Editing a minibinder against a Micromonospora PDDEXK-like domain protein

Our target was the putative exodeoxyribonuclease 8 PDDEXK-like domain-containing protein from Micromonospora.

The target sequence was: MTTTTVLEVTEPGIHPDMPEDVYHRDPVPGGSLSSSGARKLLETCPARFDYERRNPPPSRDEFDLGKAFHTKVLGTGAETVVCDFRDWKTKPAQEAKKAAYAAGKVPLLAHQAADVDAMTDAVRSHPIAGALLSKGDVEQSLFWTDDRTGIWRRARLDLLRTDAIVDLKSCESADGEHVAKAIARYGYHAQADFYLEGARALGLGELPFLFVFVEKRPPHLIHVVQLGPDELAAGRHLNNRAIDRFAECQRTGVWPGYADDITTISLPPYALRNLEY

The starting minibinder was: ETKEEKREEKVDITLIKLLLNIAYDQGKIDEDEFEDLKERIKKNRKDDYESLKDLKKAILDFLKKALKS

Every structure and every effect on binding described here was predicted by computer, not measured.

Round one combined R7E, E8D and L18G, and the predicted verdict on binding was unfavorable. On the binder's first helix, R7 and E8 had rested against the target's P229, with R7 also hydrogen bonding to its backbone. L18 had nestled among target residues L132, D163, A164, P208 and L210. The variant could not be placed reliably on the target. Glycine removes a side chain and tends to loosen a helix, but we could not blame any one edit.

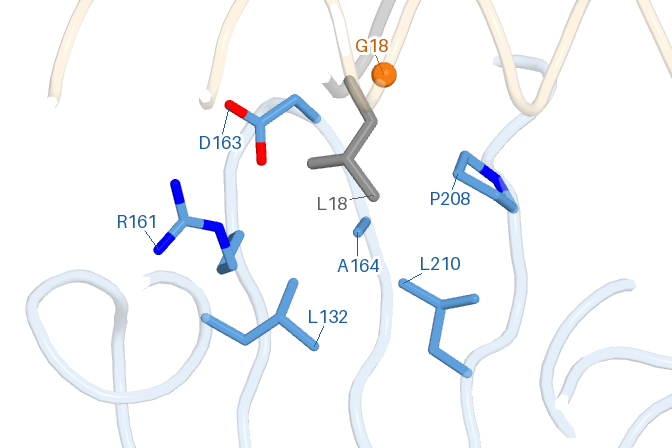
L18G is shown with target residues L132, R161, D163, A164, P208 and L210, with the old side chain gray, the new one orange and the target's residues blue. The close-ups each come from a single predicted structure, whose polar contacts are dashed; some don't hold up in repeat predictions, and the text doesn't count them.

In round two, D25H yielded a binder predicted to grip the target less firmly than the starting design. D25, further along the first helix, had formed a salt bridge with the target's K135. Histidine is mostly neutral, so losing that attraction was a plausible cause, although the model offered no dependable pose to inspect.

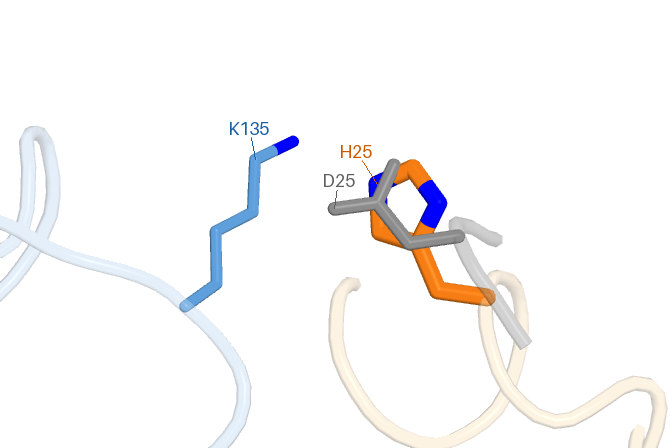
D25H is shown beside the target's K135.

Round three tried D25E, which was thought to leave the binder better able to bind. Glutamate keeps the charge and adds one carbon of reach. It lay against the target's K135 and formed its salt bridge with R161 instead, apparently enough to offset the nearby negative charge of the target's D163.

Other contacts shifted too. The binder's I22 met the target's A131, Q26 hydrogen bonded to S134, and K68 touched P127. The binder's E8 left P229, and E4 was no longer near the like-charged D230. We carried E25 forward.

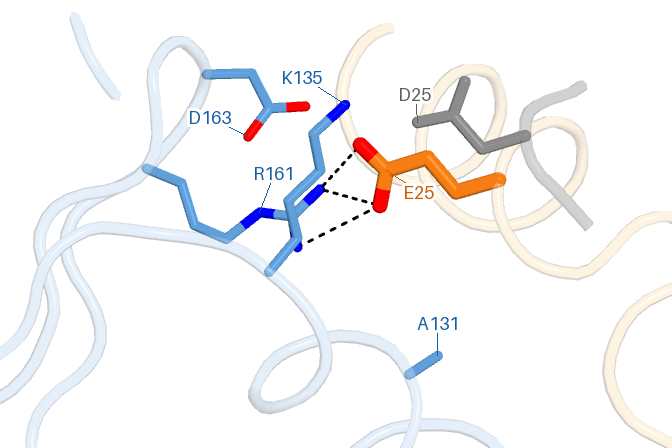
D25E is shown with target residues A131, K135, R161 and D163.

In round four, incorporating R7W, L18Q and Q26M was predicted to reduce affinity sharply relative to the best design so far. The binder's R7 had by now been pairing with the target's D230, and Q26 with S134. Tryptophan cannot make that salt bridge, methionine is a poor hydrogen bond partner, and glutamine at 18 would bring a polar group to a largely hydrophobic patch. Any of these might have mattered, and no trustworthy pose emerged.

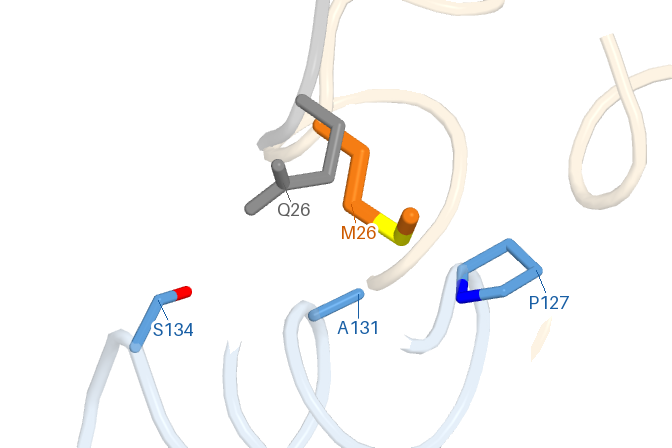
Q26M is shown with target residues P127, A131 and S134, with the variant laid onto the earlier design's pose.

With E25V in place in round five, predicted binding fell steeply, and the binder's position on the target became uncertain. Valine is short, uncharged and less comfortable in a helix. It could not replace the salt bridge to the target's R161, which probably explained much of the loss.

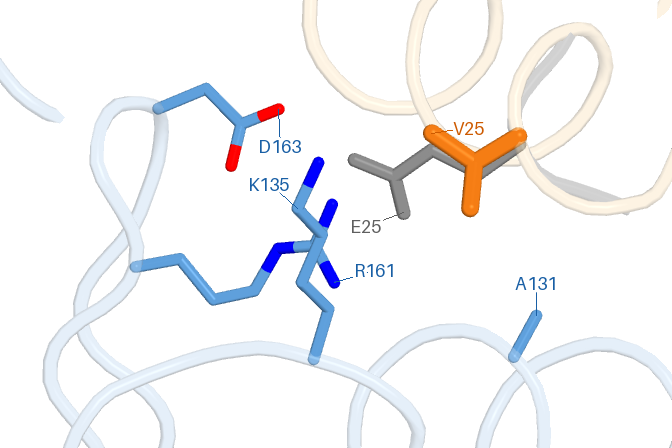
E25V is shown with target residues A131, K135, R161 and D163, with the variant laid onto the earlier design's pose.

Round six brought V11Q, and all told, this variant was predicted to bind more strongly. V11, in the first helix, had simply leaned on the target's P229. Glutamine instead lay against Q226 and hydrogen bonded to the backbone of L227. A longer, polar side chain seemed to suit the exposed backbone of this target loop, even though the binder's E4 came back near the target's D230. We kept Q11.

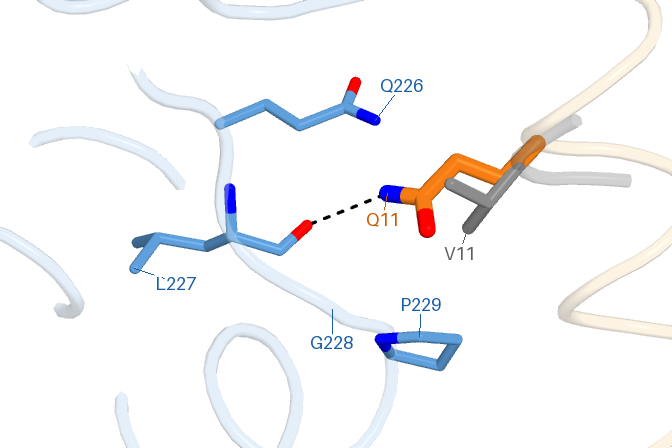
V11Q is shown with target residues Q226, L227, G228 and P229.

When we looked at Q11S, L18Y and Q26E in round seven, the computed verdict was strongly unfavorable. Serine was probably too short for the binder's backbone bond to target L227. Tyrosine may have crowded the site beside target L132 and L210, and glutamate put a charge where Q26 had met target A131 and S134. Without a reliable pose, these remained guesses that we could not separate.

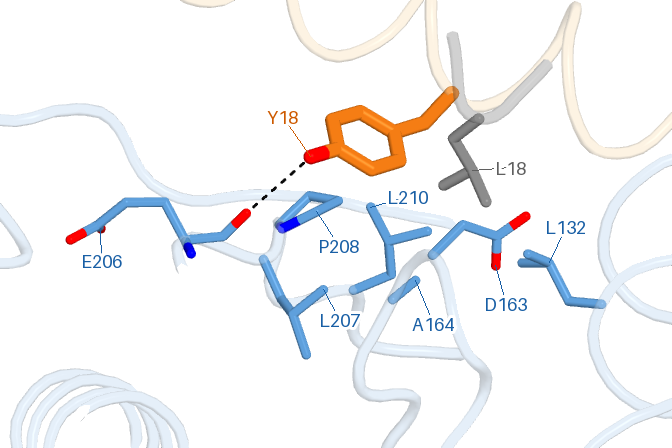
L18Y is shown with target residues L132, D163, A164, E206, L207, P208 and L210.

In round eight, T14L and L60I yielded a binder expected to grip more firmly than the best design so far. In the first helix, T14 had touched only the target's P208. Leucine reached E206 as well, and the binder's L18 regained a contact with P208. Position 60, in the third helix, had no lasting target contact before or after. Broader packing by leucine was the likelier explanation, but the edits came together and both were kept.

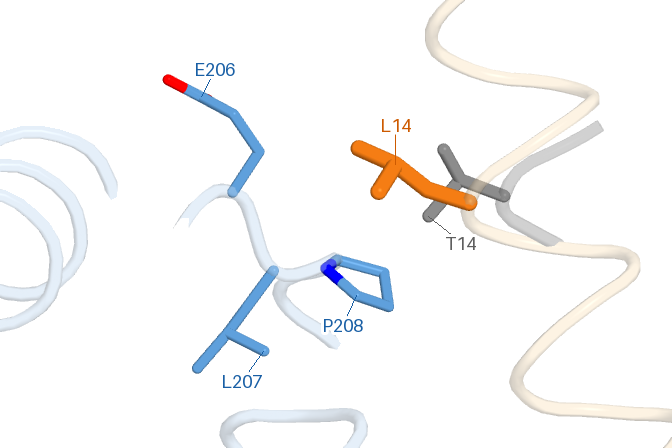
T14L is shown with target residues E206, L207 and P208.

The R7A, I13T and E39A variant of round nine was thought to be better able to bind. Alanine at 7 still touched the target's P229 but gave up the salt bridge with D230. Position 13 in the first helix and position 39 in the second made no sustained contact with the target in either form. The contacts did not explain the gain, though they suggested that this salt bridge was dispensable. All three edits went forward.

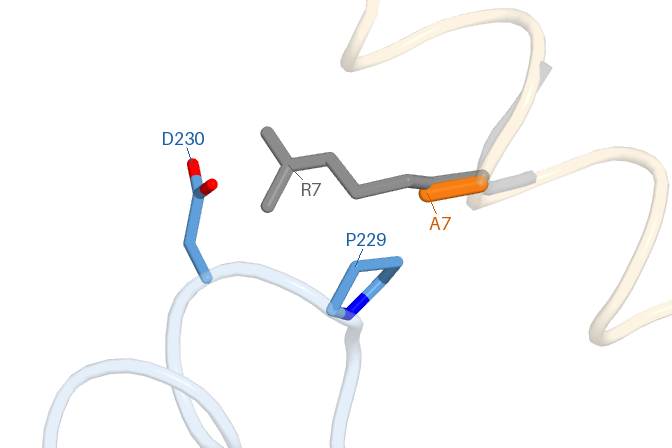
R7A is shown with target residues P229 and D230.

In round ten, incorporating E25Q was predicted to reduce affinity greatly. This was an informative comparison, because glutamine has nearly the shape of glutamate without its charge. Q25 still lay against the target's K135 and now hydrogen bonded to S134, while the binder's Q26 lost its own bond to that serine. The salt bridge with the target's R161 was gone. Together with the aspartate, histidine and valine results, this suggested that position 25 needed both negative charge and reach.

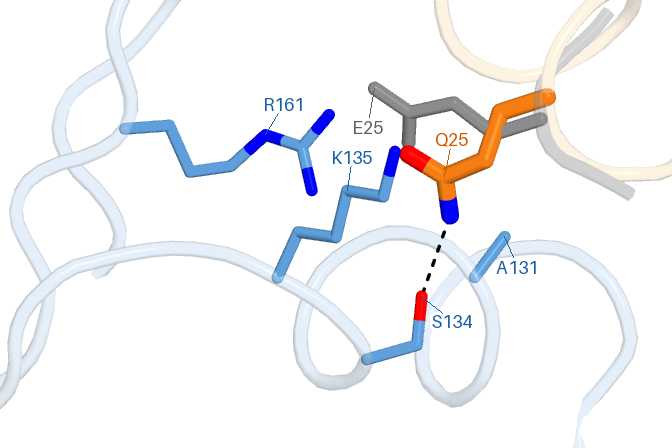
E25Q is shown with target residues A131, S134, K135 and R161.

With D30T in place in round eleven, predicted binding stayed about level. Position 30 lay in a binder loop, and neither side chain was in regular contact with the target, so removing the charge seemed to matter little. We did not keep the edit.

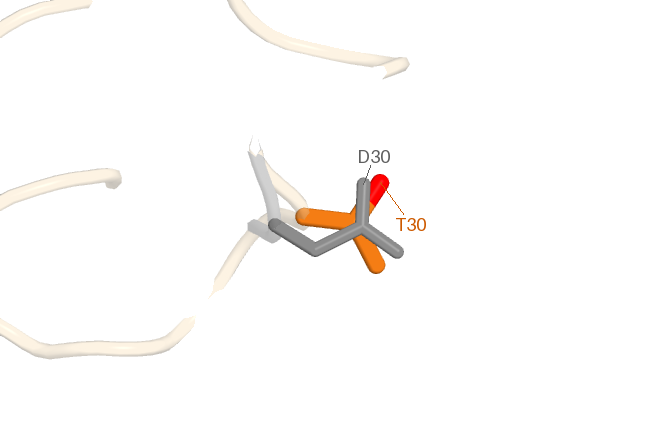
D30T is shown, with no target residue close enough to be drawn.

Round twelve paired Y24F with D30T, and all told, the variant was predicted to bind much like the best design so far. Y24 sat right next to E25 in the binder's first helix, yet neither it nor phenylalanine, which lacks the hydroxyl, engaged the target. T30 again stayed clear, and neither edit was retained.

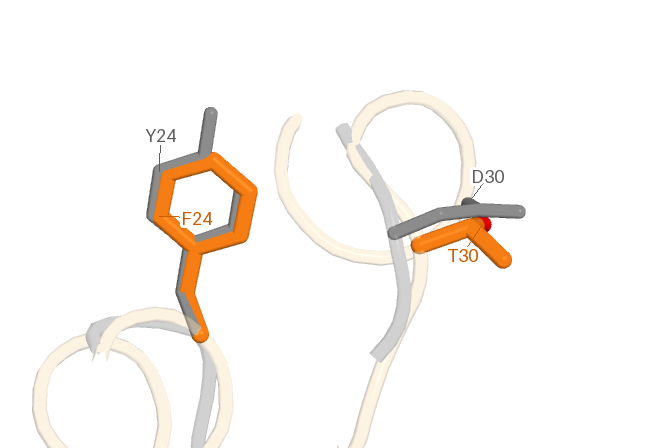
Y24F and D30T are shown, with no target residue near enough to appear.

For L18A and I22A in round thirteen, the predicted verdict was neutral. The binder's L18 had touched target L132, D163, A164, P208 and L210, whereas alanine touched only D163. At 22, alanine kept the target's A131 but lost L132. The contacts did not explain why shedding so much packing cost so little, though alanine's liking for helices may have helped. This cautioned us against blaming position 18 alone for the earlier losses. L18 and I22 stayed.

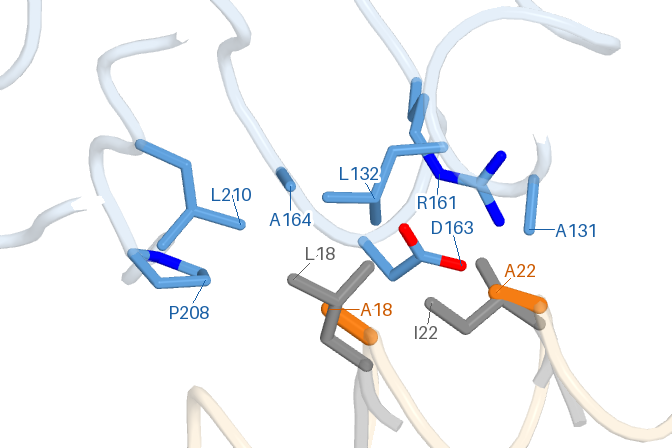
L18A and I22A are shown with target residues A131, L132, R161, D163, A164, P208 and L210.

In round fourteen, L67W yielded a binder predicted to grip less firmly. L67, near the end of the third helix, had rested on the target's I128. Tryptophan lay against P127 and A131 instead, and the binder's I22 picked up I128. The large ring may have fitted this target helix less snugly than leucine did, despite the new contacts.

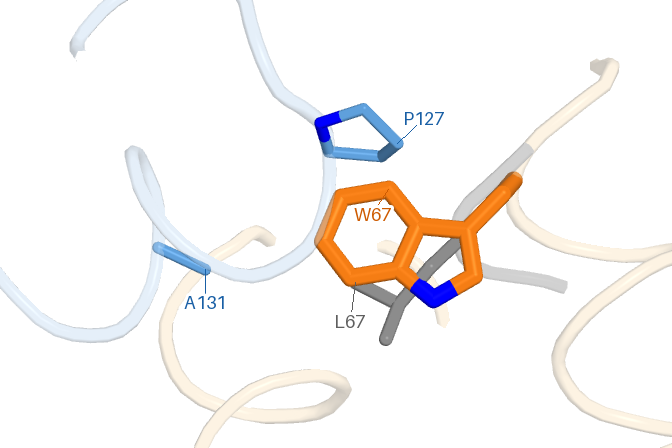
L67W is shown with target residues P127 and A131, with the old binder laid onto the new pose.

The I22W variant of round fifteen was thought to be far less able to bind, and it had no convincing placement on the target. The binder's I22 had sat against target A131 and L132. Since alanine had been tolerated here alongside L18A, the likely trouble was too much bulk where the two helices met.

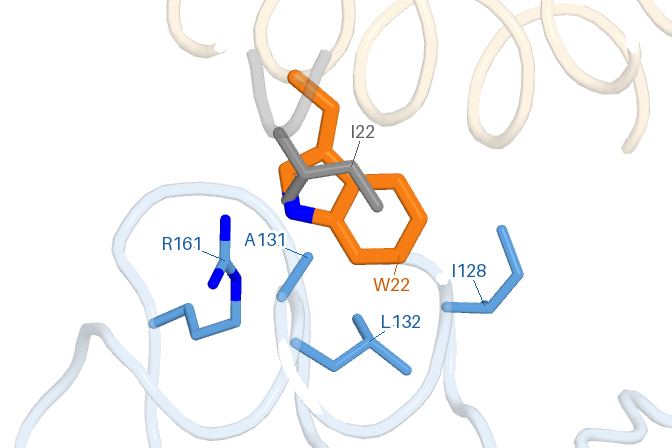
I22W is shown with target residues I128, A131, L132 and R161.

In round sixteen, incorporating L14N was predicted to reduce affinity. Asparagine kept the contact with the target's P208 but lost E206, leaving the same footprint as the original threonine. This edit tested position 14 alone, and it supported the idea that leucine's nonpolar reach was useful along this target loop.

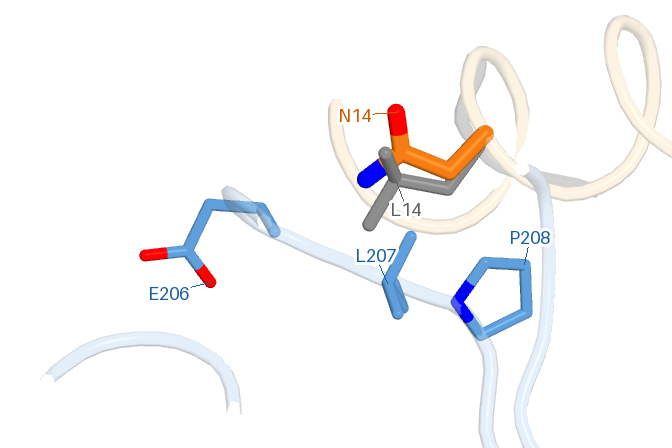
L14N is shown with target residues E206, L207 and P208.

The overall best was therefore the design from round nine, carrying R7A, V11Q, I13T, T14L, D25E, E39A and L60I. It was predicted to bind far better than the start, and its interface was modelled with confidence.

Its sequence was: ETKEEKAEEKQDTLLIKLLLNIAYEQGKIDEDEFEDLKARIKKNRKDDYESLKDLKKAIIDFLKKALKS

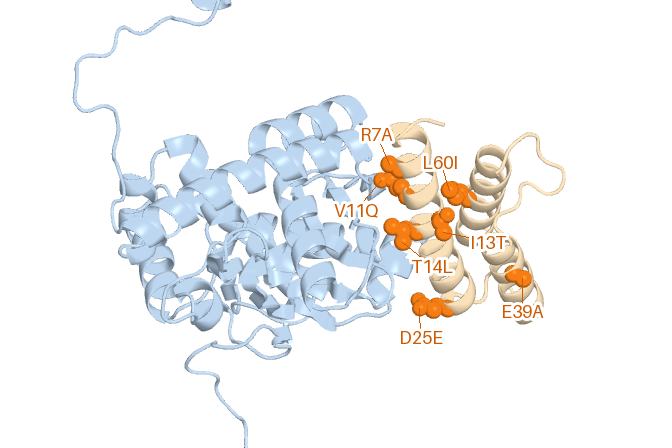
The whole final complex is shown with the target pale blue, the binder pale orange and the side chains that differ from the start as orange spheres.

So what did this target want? The predictions favored a binder whose first helix carried most of the interface, with the clearest preference being glutamate at 25, reaching the target's R161 beside K135. They also favored glutamine at 11, bonding to the backbone of target L227, and leucine at 14, covering target E206 and P208. In the third helix, they preferred leucine to tryptophan at 67, against target I128.

The binder's L18 and I22 covered the hydrophobic patch around target L132, although alanines were tolerated there as a pair. Its N21 and Q26 hydrogen bonded to target D163 and S134, but neither was tested alone. Position 7 did not seem to need a charge, and the edits at 24 and 30 made little difference. What the predictions argued against was a shorter or uncharged side chain at 25, a small polar one at 14, and a bulky tryptophan at 22 or 67.